Side-chain changes in an antibody Fv against an archaeal MIP18 family-like protein

The target was a MIP18 family-like domain-containing protein from Archaea.

Target sequence: MMKCGRIINIRFLFFSQTLWRRTVLTELEEKVRKEVGNVVDPETGLTFGQMNMITSVKETEPGVVQIEFVPSSPFCPIAFKLAMDVKNAAAKVEGVKRAIVHCRGHTMEEAINKMVNK

Starting Fv, with heavy and light chains each numbered sequentially: VH: QVQLVQSGAEVKKPGASVKVSCKAFGYTFTDYLIHWVRQAPGQGLEWVGWINPEFGNTNYAQKFQGRVTMTRDTSISTAYMELSRLRSDDTAVYYCARLGVSSGERDIWGQGTMVTVSS VL: DIQMTQSPSSVSASVGDRVTIACRASESIMFFVNWYQQRPGKAPQLLIYAASKLHSGVPSRFSGSGSGTDFTLTINSLQPEDFATYYCQQGYNLPWTFGGGTKLEIK

Predicted complex (target, then binder):
């Protein structure tokens, strides 16, 4: 259970991507998804996009983006750091006024979301 | 039982290339990144880059971009680092290592390979 | 790149002394700091990971503390085998970076 970022866990995640990609995105949503998806996981050497860790990007108001992030394990000990990486990457995109990160599927998700979105 | 074993010392002239090998024993080679770290004589540690052995993708420190190439052969559980256009300031011990971000269980270092670059 | 500034660069101490080595990151790295010991002619060996957790087999006289930007390694009651060079290393963001090292010498 402490095997967050193991390369073998990534093979399990590759199949979900095709079902999700039918969603139409705004220009800002596409830019944000690209930027957060390019962050490199330091344990695997793969991007968050390659690991399918970014499951949703939604612009709910002009410049306000909501990002769903699912770590590769519900027990990942670095999940807070990865959630901060998502927020920081999204915040760098021109046109983003606020990025709100929603960690999902983690045993500590409520605490992570409270801390990352301060 | 878990170990990384590196190729022997090398002496090279400026402008040449060197290729150092790192063979993994006692664990599934493709499950973990292989890092390369060097140490010039009397100096500190410098991260060179890493390779993902499963997919072969790499990340290099900017200082080495364009001169370093990291590869692997999964059939023999071996990683390689090749450094080209050698200069005298590339003289160092080169280590391969399996490193973790927040876990000590992954930390395994090879014995080091001395690369000497001189005329 | 995250710079790791390590101090002092060297320290002279006697067996039985307490030594504290400092490491400062140029930006917050939370708790993602490792400490390594390197004896002459040997590869580095992990002492402390996640700022404060002892690696398996490391004597309890070693301890680490800190978070954010300021970190310390403390060695209580120095033993002869502790005279070595010590490095901090950040694993928060690529590229991985090391402190400049602290050489611990016999006084």
């Amino acid at each position: 259970m402490m095997k967050c970022g193991r390369i073998i866990n990534i093979r399990f995640l590759f199949f979900s991507q095709t079902l999700w990609r039918r969603t139409v995105l705004t220009e800002l949503e596409e830019k944000v998804r690209k930027e957060v998806g390019n962050v490199v996981d330091p344990e695997t050497g793969l991007t968050f996009g390659q690991m399918n860790m970014i499951t949703s990007v939604k612009e709910t108001e002009p410049g306000v983006v909501q990002i769903e992030f699912v770590p590769s394990s519900p027990f990942c000990p670095i999940a807070f750091k990865l959630a901060m990486d998502v927020k920081n990457a999204a915040a760098k995109v021109e046109g983003v006024k606020r990025a709100i990160v929603h960690c999902r599927g983690h045993t500590m998700e409520e605490a992570i979301n409270k801390m990352v979105n301060k | 039982q878990v170990q990384l074993v590196q190729s022997g010392a090398e002496v090279k002239k400026p402008g040449a290339s060197v290729k150092v090998s790192c063979k993994a024993f006692g664990y599934t080679f493709t499950d973990y990144l292989i890092h390369w770290v060097r140490q010039a004589p009397g100096q500190g540690l410098e991260w060179v880059g890493w390779i993902n052995p499963e997919f072969g993708n790499t990340n290099y420190a900017q200082k080495f971009q364009g001169r370093v190439t990291m590869t692997r052969d999964t059939s023999i559980s071996t990683a390689y680092m090749e450094l080209s256009r050698l200069r005298s300031d590339d003289t160092a011990v080169y280590y391969c290592a399996r490193l973790g971000v927040s876990s000590g269980e992954r930390d395994i270092w090879g014995q080091g390979t001395m690369v000497t670059v001189s005329s | 790149d995250i710079q790791m500034t390590q101090s002092p660069s060297s320290v002279s101490a006697s067996v039985g002394d307490r030594v504290t080595i400092a490491c400062r990151a140029s930006e917050s790295i939370m708790f993602f700091v490792n400490w390594y010991q390197q004896r002459p002619g040997k590869a580095p060996q992990l002492l402390i990971y996640a700022a404060s957790k002892l690696h398996s087999g490391v004597p309890s006289r070693f301890s680490g503390s800190g978070s954010g930007t300021d970190f310390t390694l403390t060695i209580n009651s120095l033993q002869p085998e502790d005279f070595a060079t010590y490095y901090c290393q950040q694993g928060y963001n690529l590229p991985w970076t090391f402190g400049g090292g602290t050489k611990l010498e016999i006084k």

All structures and effects described here were predicted by computation, and none was determined by experiment.

Step 1. Leucine in place of light Phe32, in CDR-L1, was examined, and predicted binding was greatly enhanced. Phenylalanine had rested against target Ile78 and Lys81, whereas leucine kept only the Lys81 contact. Heavy Val101 lost target Pro42, but heavy Ser102 now reached target Pro77 and light Met30 reached target Met115. The smaller hydrophobic side chain may have let the loops settle against this helical surface. The variant became the current lead.

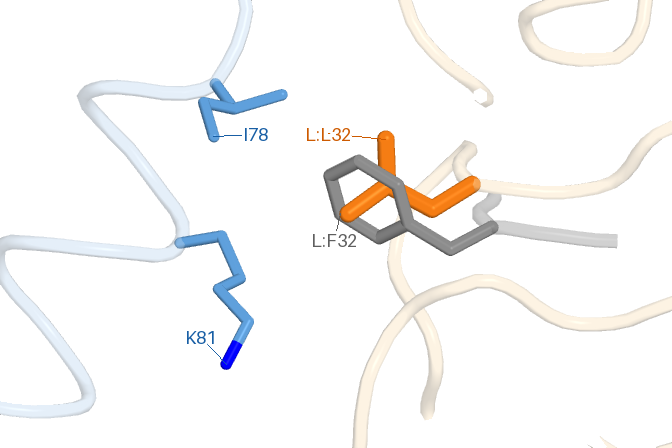
Leucine in place of light Phe32 beside target Ile78 and Lys81, with the old side chain gray, the new one orange and target residues blue. Each close-up shows one of several predicted models, with close polar atoms joined by dashes; the text goes by what most predictions agree on, which may be fewer bonds.

Step 2. Asparagine in place of light Leu32 seemed to hurt predicted binding severely. Leucine had lain against target Lys81, but the variant could not be placed reliably on the target. Since the two side chains are similar in size, the polar amide was probably a poor substitute for hydrocarbon here. Leucine was retained.

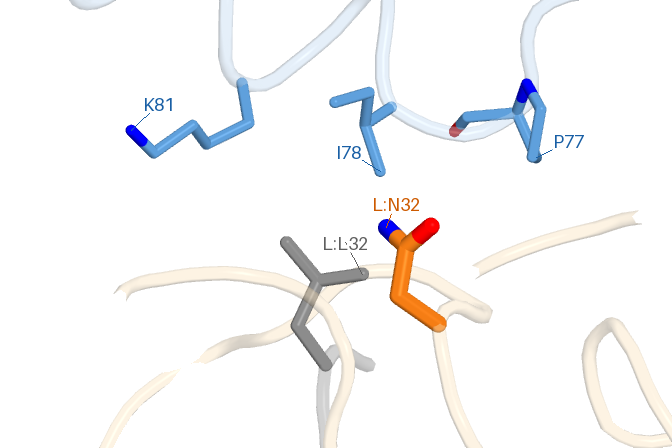
Asparagine in place of light Leu32, with target Pro77, Ile78 and Lys81.

Step 3. With aspartate in place of light Asn93, in CDR-L3, modelled binding was weaker than for the current lead. A hydrogen bond to target Lys81 became a salt bridge, but the new carboxylate also lay close to target Asp85. Repulsion between the acids may have outweighed the attraction to lysine, and asparagine stayed.

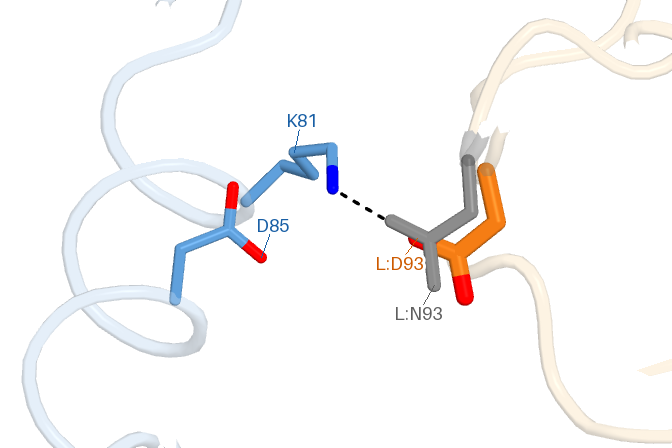
Aspartate in place of light Asn93, with target Lys81 and Asp85.

Step 4. The variant with aspartate in place of heavy Ser102, in CDR-H3, was predicted to keep roughly the affinity of the current lead. Serine had hydrogen-bonded to target Glu43 and touched Pro77. In a shifted binding orientation, aspartate instead met target Met2, Lys3 and Cys4, bonding to the backbone of the latter two. Other contacts were traded: heavy Phe55 gained target Ile10, for example, while heavy Arg106 lost its bond to target Cys4. Gains and losses apparently cancelled, and the change was set aside.

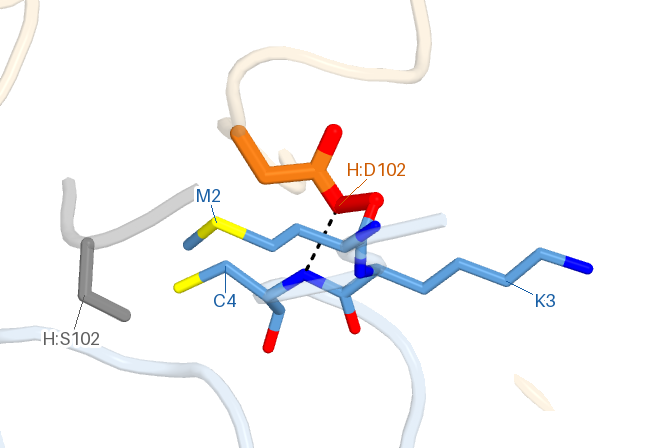
Aspartate in place of heavy Ser102, with target Met2, Lys3 and Cys4 and the old binder laid onto the new pose.

Step 5. The variant with tyrosine in place of heavy Ser102 probably bound about as strongly as the current lead, according to the prediction. The ring covered target Pro77 and Ile78 but gave up serine's hydrogen bond to target Glu43. Heavy Arg106 also lost its bond to target Cys4, and light Met30 left target Met115. The added packing seemed only to repay these losses, so serine remained.

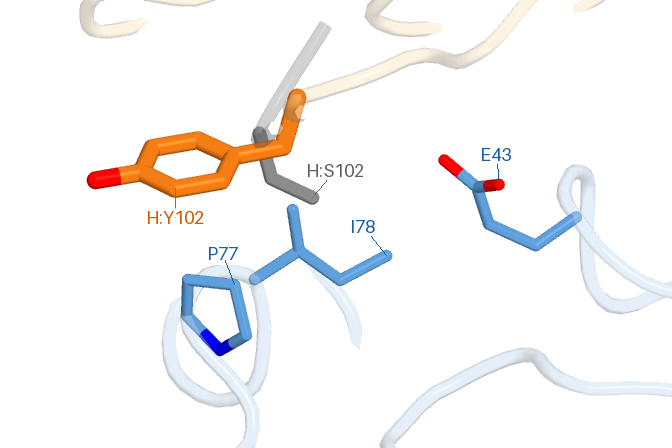
Tyrosine in place of heavy Ser102, with target Glu43, Pro77 and Ile78.

Step 6. When glutamine was put in place of heavy Leu33, in CDR-H1, predicted binding went down sharply. Leucine had fitted against the target loop at Glu43, Thr44 and Gly45, and with glutamine no dependable model of the complex emerged. Burying an amide there may have cost hydration without supplying good hydrogen bonds in return. The change was dropped.

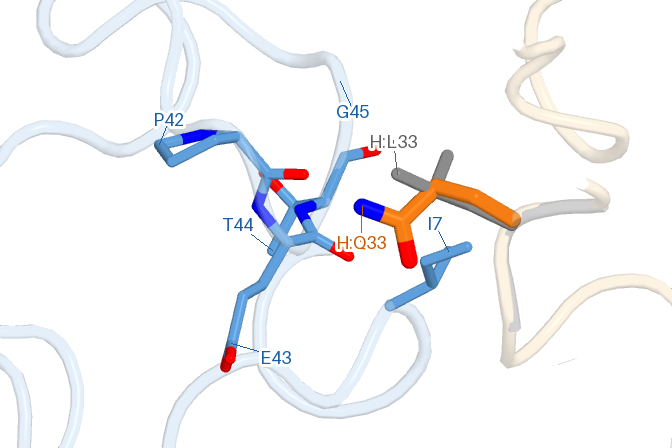
Glutamine in place of heavy Leu33, laid onto the earlier design's pose, with target Ile7 and Pro42 through Gly45.

Step 7. Phenylalanine in place of heavy Tyr32, in CDR-H1, was examined, and computed binding was essentially unaffected. Removing the hydroxyl ended a hydrogen bond to target Arg6, while the ring still leaned on that residue. The bond therefore appeared to add little, and the current lead kept its tyrosine.

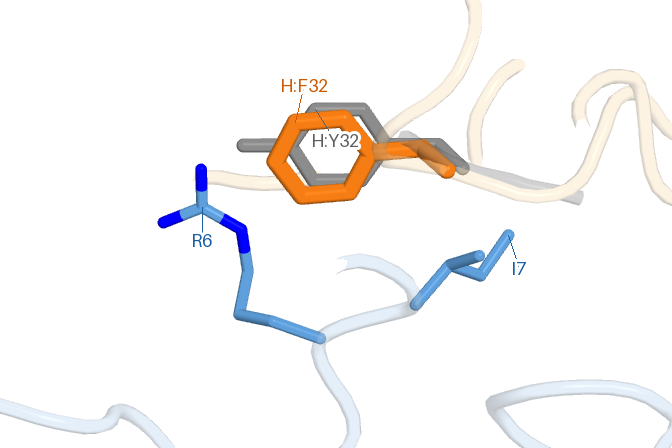
Phenylalanine in place of heavy Tyr32, with target Arg6 and Ile7.

Step 8. Glycine in place of heavy Val101, in CDR-H3, seemed to help predicted binding greatly. Both residues only grazed target Glu43, and the differences lay elsewhere. Heavy Ser102 gained a hydrogen bond to the backbone of target Ile78, heavy Asp31 packed against target Arg6, and heavy Phe55 met target Ile10, although heavy Arg106 lost a bond to the backbone of target Gly5. Glycine's small size and backbone freedom may have allowed the loop to seat better. This variant, which also carried light Leu32, became the current lead.

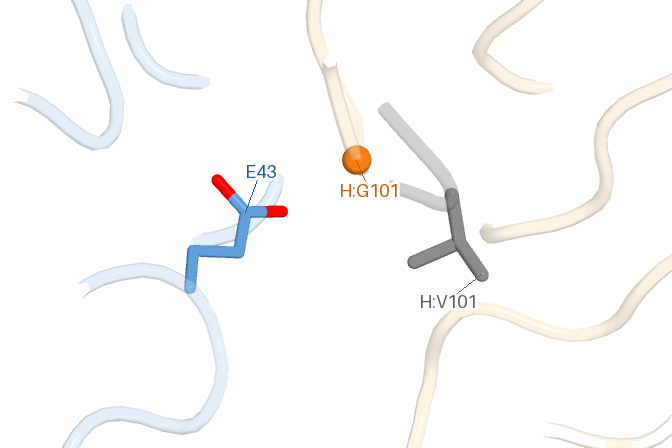
Glycine in place of heavy Val101, with target Glu43.

Step 9. With tyrosine in place of heavy Trp50, in CDR-H2, predicted binding was much weaker than for the current lead. Either ring touched target Gly45, but heavy Asp31 no longer packed against target Arg6, and heavy Ser102 lost its hold on target Ile78. The broader indole perhaps set an alignment on which those contacts depended. Tryptophan was kept.

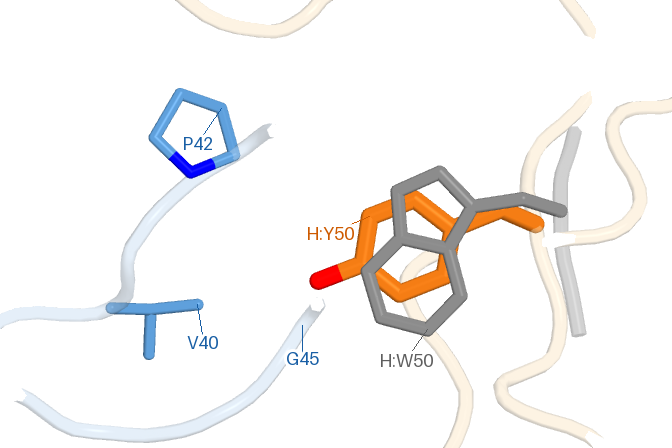
Tyrosine in place of heavy Trp50, with target Val40, Pro42 and Gly45.

Step 10. The variant with phenylalanine in place of heavy Arg106, in CDR-H3, was expected to lose much of its affinity. Arginine had hydrogen-bonded to the backbone of target Cys4, and the variant found no convincing binding orientation. That bond had vanished without net penalty in steps 4 and 5, so the loss of charge or the bulk of a rigid ring may also have mattered. Arginine stayed.

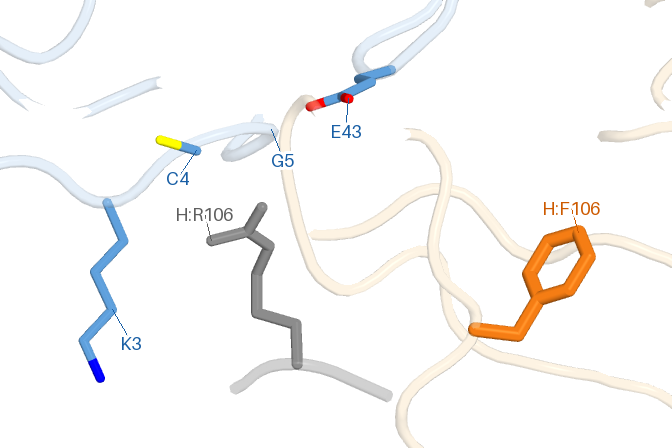
Phenylalanine in place of heavy Arg106, laid onto the earlier design's pose, with target Lys3, Cys4, Gly5 and Glu43.

Step 11. The variant with proline in place of heavy Asp31, in CDR-H1, probably bound less strongly, as modelled. Aspartate had formed a salt bridge with target Arg6 and a main-chain hydrogen bond with target Ile7, whereas proline made no lasting contact. Heavy Trp50 gained target Val40, but heavy Phe55 and Ser102 lost target Ile10 and Ile78, respectively. Both the missing charge and the constrained backbone could have contributed, and the change was not carried forward.

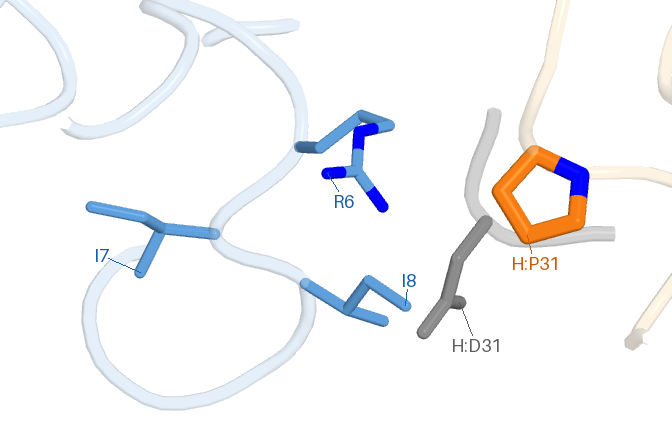
Proline in place of heavy Asp31, with target Arg6, Ile7 and Ile8.

Step 12. When glutamine was put in place of light Tyr92, in CDR-L3, computed binding fell steeply. Tyrosine had lain along target Lys81 and bonded to it through its own backbone, while the variant's placement was too uncertain to interpret. Glutamine offers the same backbone groups, which suggested that the ring was the important loss. Tyrosine was retained.

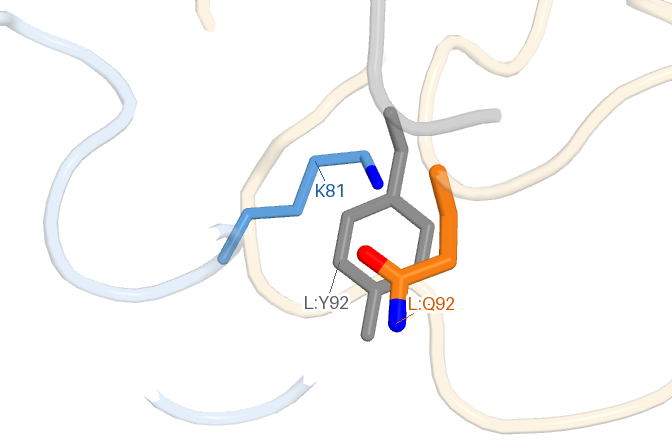
Glutamine in place of light Tyr92, with target Lys81.

Step 13. Isoleucine in place of light Met30, in CDR-L1, was examined, and predicted binding was about the same. Isoleucine preserved methionine's contacts with target Phe80 and Met115 but not with Lys81. Either hydrophobic shape seemed adequate for this patch, and the current lead was left as it was.

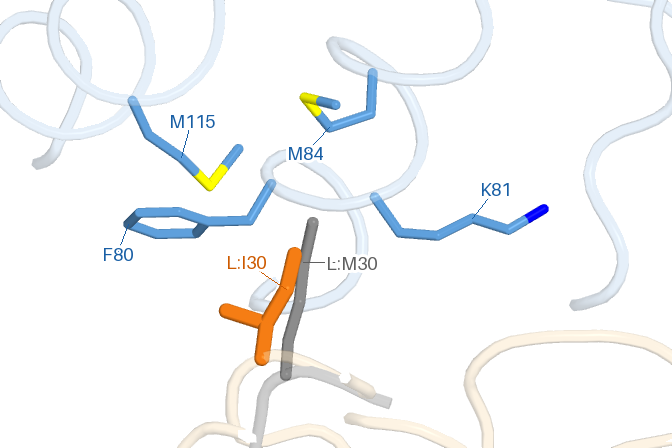
Isoleucine in place of light Met30, with target Phe80, Lys81, Met84 and Met115.

Step 14. Isoleucine in place of heavy Pro53, in CDR-H2, seemed to hurt modelled binding badly. Proline had merely brushed target Ile7, and isoleucine made no consistent contact. However, heavy Asp31 lost its main-chain bond to target Ile7, and heavy Ser102 parted from target Ile78. Proline probably served by shaping its loop, and it was kept.

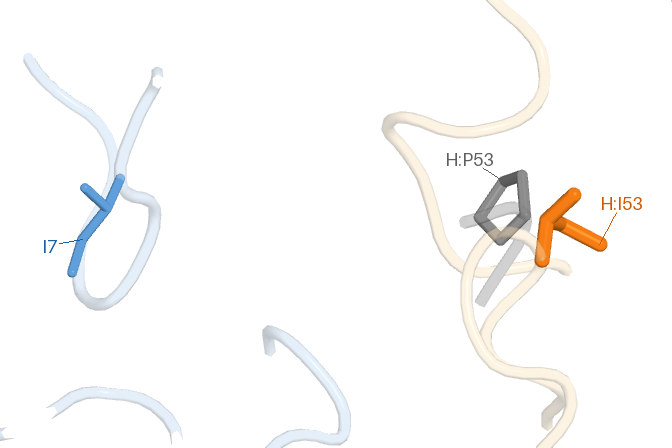
Isoleucine in place of heavy Pro53, with target Ile7.

The best design carried leucine in place of light Phe32 and glycine in place of heavy Val101. It was predicted to bind far better than the starting Fv, with moderate confidence in the modelled interface.

Final sequence: VH: QVQLVQSGAEVKKPGASVKVSCKAFGYTFTDYLIHWVRQAPGQGLEWVGWINPEFGNTNYAQKFQGRVTMTRDTSISTAYMELSRLRSDDTAVYYCARLGGSSGERDIWGQGTMVTVSS VL: DIQMTQSPSSVSASVGDRVTIACRASESIMFLVNWYQQRPGKAPQLLIYAASKLHSGVPSRFSGSGSGTDFTLTINSLQPEDFATYYCQQGYNLPWTFGGGTKLEIK

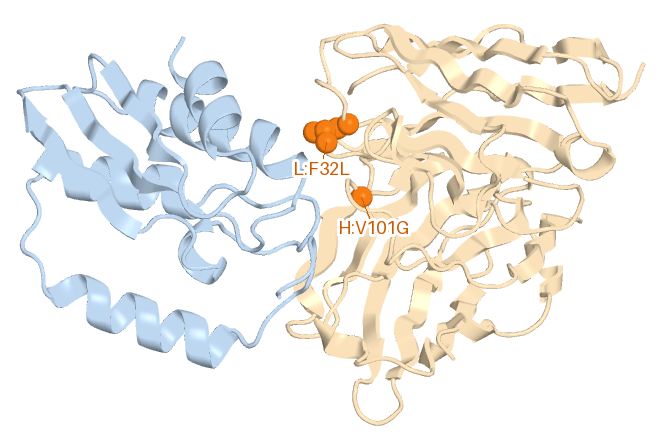
The final complex, with the target pale blue, the binder pale orange and the changed residues, light Leu32 and heavy Gly101, as orange spheres.

On the target's helical surface around Ile78, Phe80 and Lys81, the predictions favored nonpolar packing: leucine over phenylalanine or asparagine at light 32, the tyrosine ring at light 92, and methionine or isoleucine at light 30. At light 93, close to target Asp85, they preferred a neutral hydrogen-bonding partner for target Lys81 to an acid.

Against the target loop from Glu43 to Gly45 they favored heavy Leu33 and Trp50, and along the target's N-terminal stretch, heavy Asp31, heavy Arg106 and either aromatic ring tried at heavy 32. Heavy 102 accepted serine, aspartate or tyrosine. Heavy Gly101 and Pro53 were strongly preferred despite scant contact, probably for their effects on loop shape. The changes to avoid, by these predictions, were polar amides at packing positions, an acid beside a target acid, a smaller ring at heavy 50, and removal of the charges at heavy 31 and 106 or the proline at heavy 53.